Researcher: This site on the septum site-determining protein MinC mixes exposed backbone and small residues with methionine, tyrosine and several acidic side chains. A binder has to replace the water there, covering nonpolar surface while satisfying the polar groups it buries. Our candidate is an 86-residue minibinder.

Target sequence: MVLAMVNMGAEVVADGNIHVYAPLRGKAMAGASGNTQARIFSLCLEPELISIAGVYRTSENPLAKNIQGKPAQVRLSDDGQEKLLFEALNA

Starting binder: SSVSAIFILVEENGRLLLVLANGRNLPGISGPFDNVEELMRALREQGVRISRREAERAIRHIRAIRRLSPREKRELIRAVRRLARR

Modeller: Every structure and binding effect here comes from a structure prediction model, so treat each as a presumably reasonable guess and none as a measurement.

Researcher: The first round changes the binder's F to L at position 7 and E to I at position 11. F7 rests on target M29 and A32, while binder E11 touches target Y56, hydrogen-bonds to N61 and lies near the like-charged E60. How would engagement change?

Modeller: It is predicted to weaken sharply, with no reliable bound pose. Losing the aromatic ring or the hydrogen bond could be responsible. The start remains the incumbent, the design each round builds on until something beats it.

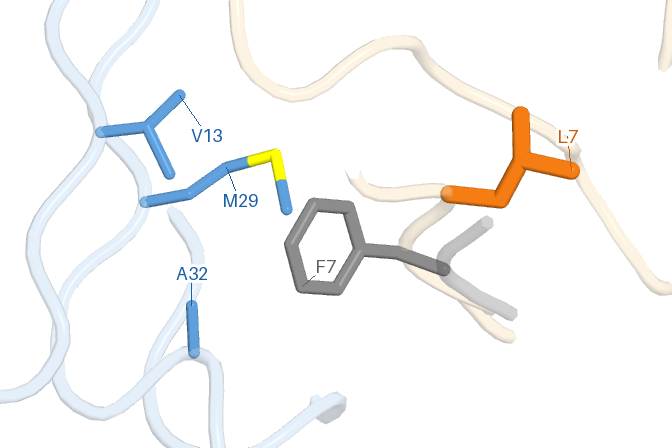
F to L at position 7, overlaid on the earlier pose, with the old side chain gray, the new one orange and target V13, M29 and A32 blue. These views use one predicted model apiece and draw its polar contacts as dashes; the text goes by what most predictions agree on, which may be fewer bonds.

Researcher: Next come V to L at position 10 and P to K at position 32. V10 pairs its backbone with target G54 and Y56, and P32 grazes Y56. How does this stack up against the incumbent?

Modeller: Far behind in predicted binding, with no dependable placement. Leucine has the same backbone groups, so the contacts don't explain the loss.

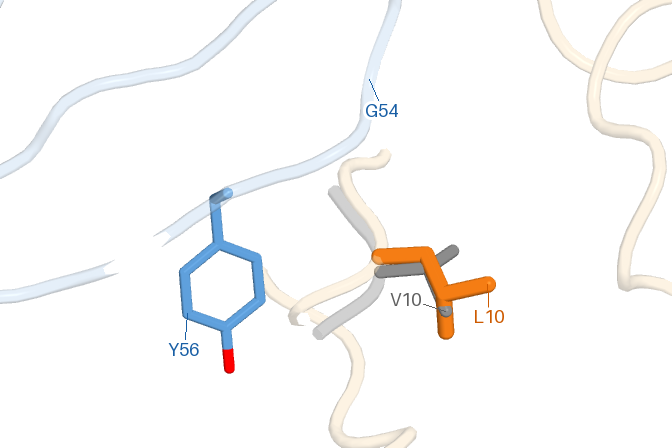
V to L at position 10, overlaid on the earlier pose beside target G54 and Y56.

Researcher: Binder L26 lies against target E11, V13 and M29, with a backbone hydrogen bond to that glutamate, and I29 meets target K27. Do L to A at position 26 and I to V at position 29 improve binding?

Modeller: No, predicted binding is much worse and the pose uncertain. Shortening both side chains probably removes useful packing.

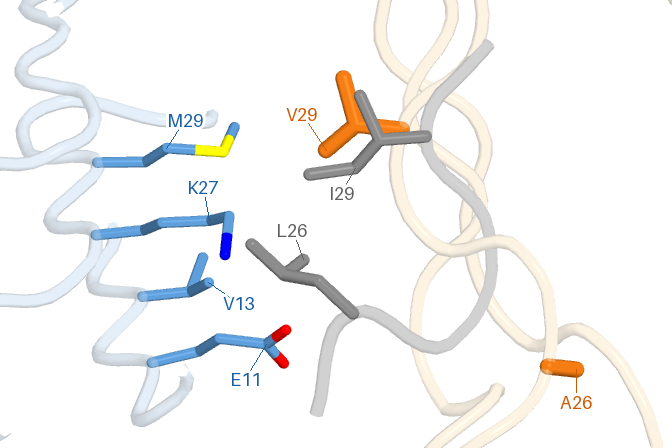
L to A at position 26 and I to V at position 29, overlaid on the earlier pose beside target E11, V13, K27 and M29.

Researcher: Take F to W at position 7, R to T at position 15 and L to N at position 26. F7 and L26 share target M29, and R15 forms a salt bridge with target E60. Improvement or regression?

Modeller: A large predicted regression, without a convincing complex. Removing the charge or putting an amide on nonpolar surface may hurt, but no substitution is isolated.

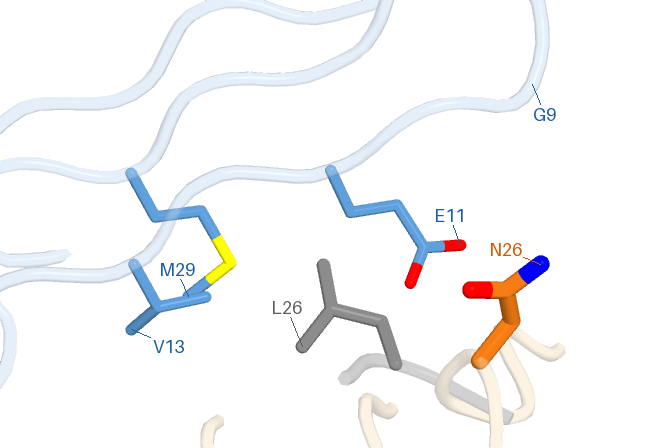
L to N at position 26, overlaid on the earlier pose beside target E11, V13 and M29.

Researcher: Would H to F at position 61 and I to L at position 65 make binding worse or better? H61, on the binder's second helix, only brushes target A32, and loop residue I65 has no consistent contact.

Modeller: Better, in the prediction, and both carry forward. F61 covers target A32, G34, A53 and G54, and L65 also reaches G54. Alanine and glycine leave room for close approach, which plausibly suits these hydrophobic side chains.

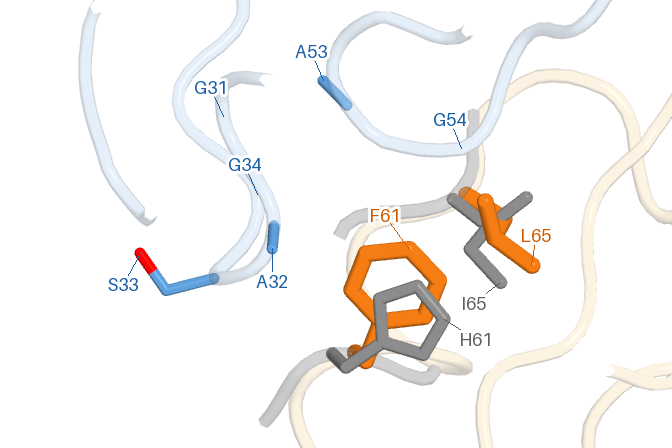
H to F at position 61 and I to L at position 65, with target A32, G34, A53 and G54.

Researcher: Now I to A at position 8, E to D at position 12 and L to I at position 26. On the target, I8 grazes G54, E12 touches K83 and bonds to the L84 backbone, and L26 contacts E11, V13, K27 and M29. What happens to engagement?

Modeller: It is expected to weaken greatly, and no clear pose emerges. The shorter aspartate may miss its partners, or alanine may destabilize the first strand.

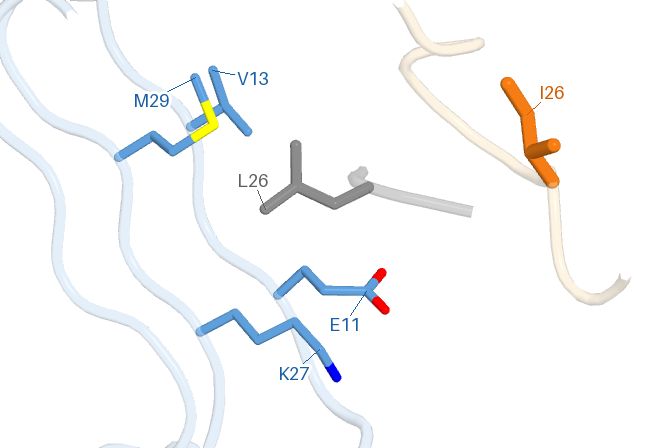
L to I at position 26, overlaid on the earlier pose beside target E11, V13, K27 and M29.

Researcher: How does a variant with F to W at position 7, L to I at position 26 and R to K at position 66 compare? F7 and L26 hold the contacts already described, and R66 lies against target E82, forming a salt bridge.

Modeller: It is predicted to pull ahead and becomes the incumbent. W7 adds target V13 to M29 and A32, I26 keeps only target E11 and K27, and K66 touches E82 without the bridge. The larger ring may take over surface that position 26 vacates. Both W7 and I26 appear in earlier losing variants, so a group's failure needn't condemn each member.

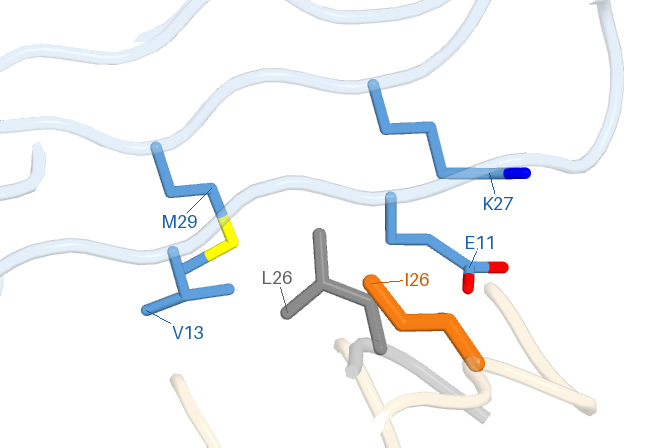
L to I at position 26, with target E11, V13, K27 and M29.

Researcher: On the binder's second strand, L17 touches target Y56 and V19 touches target M29. Do L to F at position 17 and V to I at position 19 improve binding?

Modeller: No, computed binding is far worse, with no trustworthy pose. Both side chains grow, possibly crowding an already filled space.

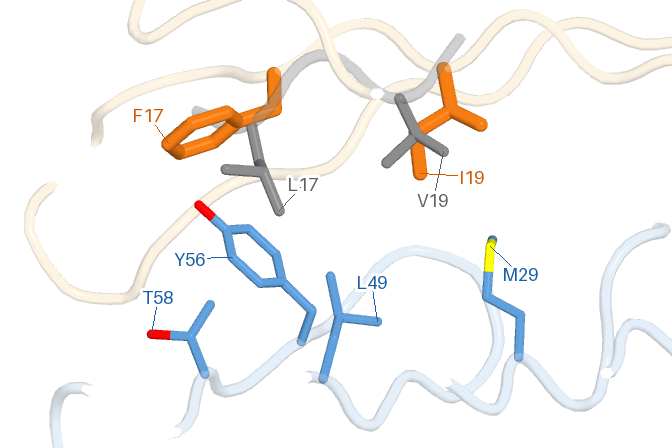
L to F at position 17 and V to I at position 19, with target M29, L49, Y56 and T58.

Researcher: Consider E to D at position 11 and P to L at position 27. Binder E11 touches target Y56 and hydrogen-bonds to N61, while P27 has no lasting contact. Is that an improvement or a regression?

Modeller: A large predicted improvement, and both are kept. D11 retains Y56 without the N61 bond, and L27 still has no stable partner. Elsewhere, binder R15 gains a backbone hydrogen bond to target Y56, and binder R24 gains packing on target V13 and a salt bridge with D15. Binder E12 releases target K83 and L84. Replacing proline may let the third strand settle differently, though the aspartate could also contribute.

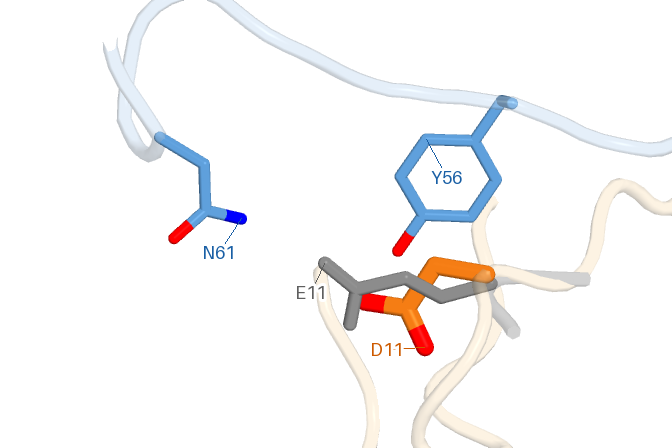
E to D at position 11, with target Y56 and N61.

Researcher: Suppose D to L at position 11, I to V at position 26 and R to E at position 67. On the target, D11 meets Y56, I26 meets E11 and V13, and R67 bonds to the Q81 and E82 backbone. Worse or better?

Modeller: Much worse as modelled, with the placement unresolved. Glutamate cannot donate arginine's hydrogen bonds and may repel E82, though the other changes could matter too.

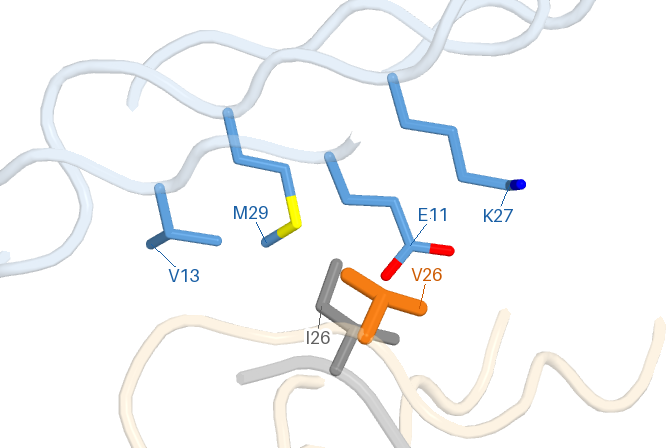
I to V at position 26, with target E11, V13, K27 and M29.

Researcher: How would L to F at position 9, L to Q at position 17 and F to I at position 61 affect engagement? Both leucines touch target Y56, L9 also meets G54, and F61 covers the target's alanine and glycine patch.

Modeller: Predicted engagement falls steeply, leaving no credible pose. Added bulk and polarity around Y56, or losing the flat ring, could spoil the fit.

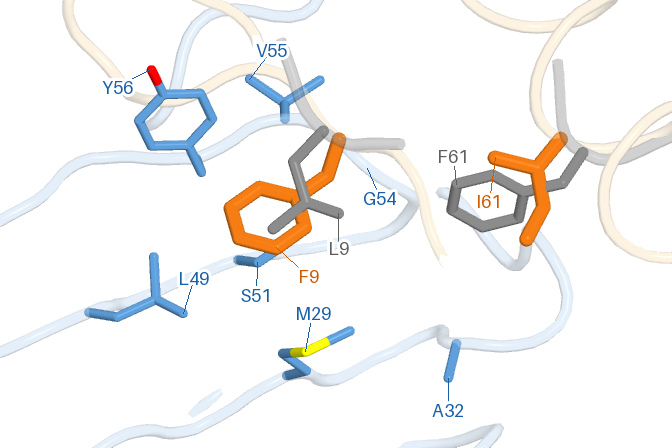
F to I at position 61 and L to F at position 9, overlaid on the earlier pose beside target M29, A32, G54 and Y56.

Researcher: Next are W to A at position 7 and F to H at position 61. W7 lies on target M29 and A32 and bonds to the A32 backbone, while F61 spans target A32, S33, G34, A53 and G54. Where does this variant stand?

Modeller: Far behind the incumbent in predicted binding. A7 makes no persistent contact, H61 merely skims the patch, and binder R24 loses target V13. Together, the two aromatics seem to anchor this region.

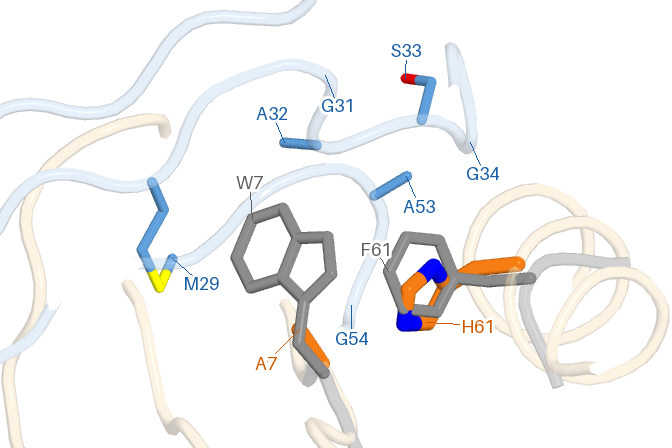
F to H at position 61 and W to A at position 7, with target M29, A32, G34, A53 and G54.

Researcher: L9 sits against target G54 and Y56, and K66 against target E82. Do L to R at position 9 and K to M at position 66 help binding?

Modeller: No, it is predicted to be far worse, with no settled pose. Burying arginine would probably be costly, and methionine removes a positive charge beside E82.

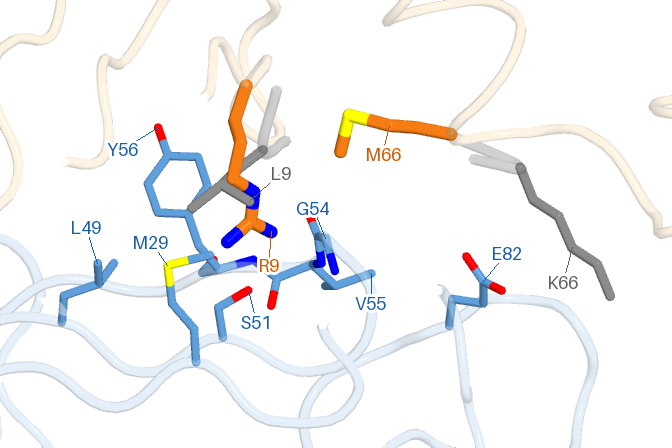
L to R at position 9 and K to M at position 66, overlaid on the earlier pose beside target G54, Y56 and E82.

Researcher: And L to D at position 9 with R to W at position 57? L9 has those same partners, and helix residue R57 just reaches target A32. Improvement or regression?

Modeller: A severe computed regression, with an uncertain complex. Aspartate, arginine and phenylalanine all appear at position 9 in losing variants, suggesting that leucine's size and nonpolarity both matter, although none is tested alone.

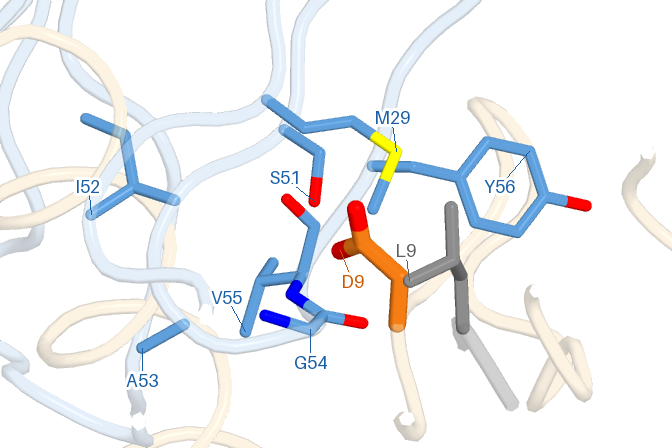
L to D at position 9, overlaid on the earlier pose beside target M29, G54 and Y56.

Researcher: Would R to K at position 24, I to V at position 26 and K to A at position 66 bind worse or better? On the target, R24 engages V13 and D15, I26 touches E11 and V13, and K66 touches E82.

Modeller: Far worse, by prediction, and without a reliable placement. All three side chains shrink, so modest losses of contact may add up.

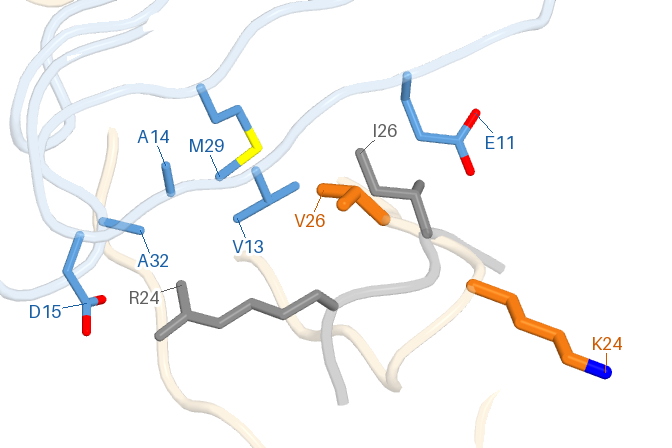
R to K at position 24 and I to V at position 26, overlaid on the earlier pose beside target E11, V13 and D15.

Researcher: This round has F to Y at position 61, A to L at position 64 and K to M at position 66. F61 covers the target's small residues, A64 grazes target E82, and K66 rests against it. How does engagement respond?

Modeller: It drops heavily in the model, which finds no firm pose. A buried hydroxyl might lack a partner, or the greasier side chains might suit E82 poorly.

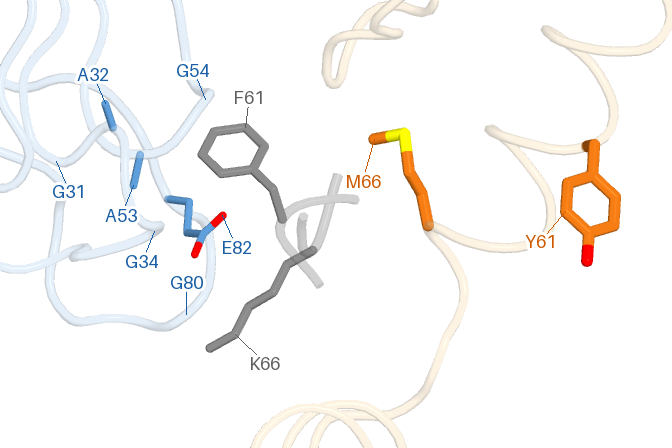
F to Y at position 61 and K to M at position 66, overlaid on the earlier pose beside target A32, G34, G54 and E82.

Researcher: L65 touches target G54, and K66 touches target E82. How do L to F at position 65 and K to T at position 66 fare against the incumbent?

Modeller: They are predicted to trail it badly, with the pose in doubt. The ring may crowd G54, or threonine may serve E82 less well.

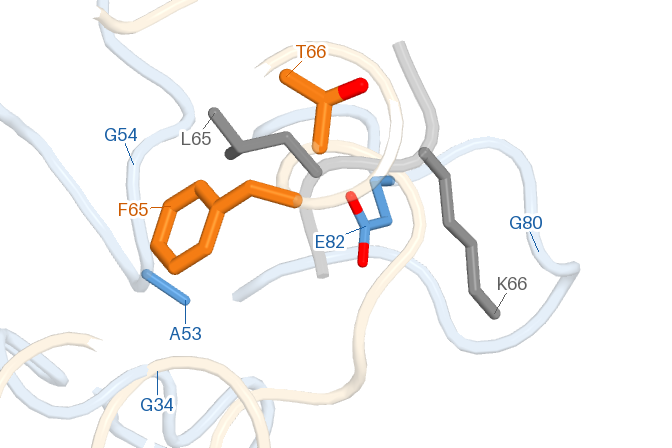
L to F at position 65 and K to T at position 66, overlaid on the earlier pose beside target G54 and E82.

Researcher: Is binding improved by V to L at position 10, R to M at position 15 and K to Y at position 66? On the target, V10 pairs with G54 and Y56, R15 bonds to Y56 and E60, and K66 meets E82.

Modeller: No, expected binding is much worse, with no clear docking. Removing two positive charges facing glutamates is a plausible cause, though L10 also appears in an earlier loss.

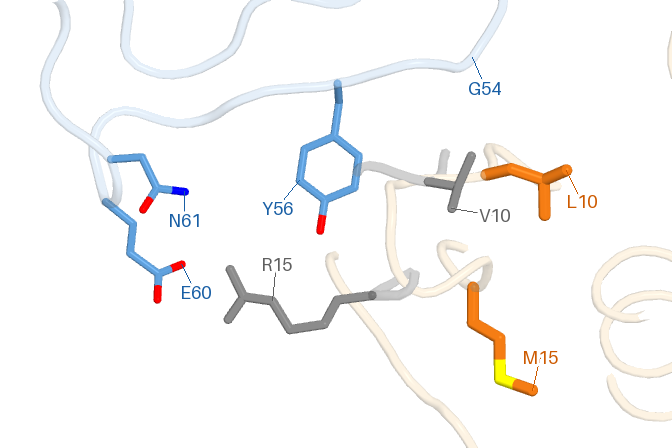
V to L at position 10 and R to M at position 15, overlaid on the earlier pose beside target G54, Y56 and E60.

Researcher: Take L to P at position 17, R to A at position 24 and F to Y at position 61. On the target, L17 touches Y56, R24 holds V13 and D15, and F61 covers the patch around A32. Improvement or regression?

Modeller: A large predicted regression, with no dependable pose. Proline may disrupt the second strand, and alanine cannot form the salt bridge, so tyrosine's share is unclear.

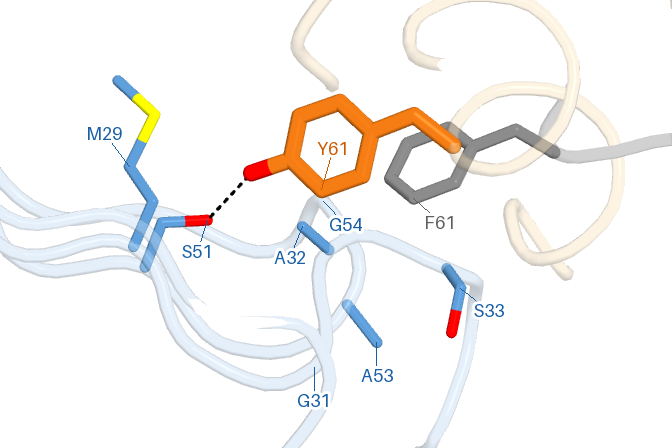
F to Y at position 61, with target A32, S33, A53 and G54.

Researcher: Which design comes out best overall?

Modeller: The incumbent from round nine, predicted to bind far better than the start, with a confidently modelled interface. Its new residues are W7, D11, I26, L27, F61, L65 and K66.

Final binder: SSVSAIWILVDENGRLLLVLANGRNILGISGPFDNVEELMRALREQGVRISRREAERAIRFIRALKRLSPREKRELIRAVRRLARR

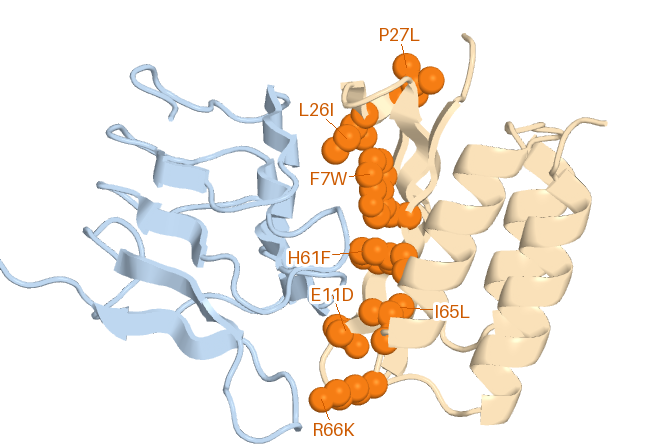
The final complex, with the target pale blue, the binder pale orange and side chains that differ from the start as orange spheres.

Researcher: What does this target want from a binder?

Modeller: The predictions favor a strand whose backbone pairs with target G54 and Y56 at binder position 10, with leucines at 9 and 17 against that tyrosine. They favor tryptophan at 7 over target M29 and A32, phenylalanine at 61 on the alanine and glycine patch, and aliphatic residues at 19, 26, 29 and 65. Around these, binder R15, R24 and K66 face target E60, D15 and E82, while binder R67 bonds to target backbone. Aspartate at 11 and leucine at 27 are favored as a pair.

They disfavor variants that put charge at 9, shrink both aromatic anchors, enlarge the leucines, add proline to a strand or strip the basic residues. Since every round changes several positions, these lessons are firmer for combinations than for single residues.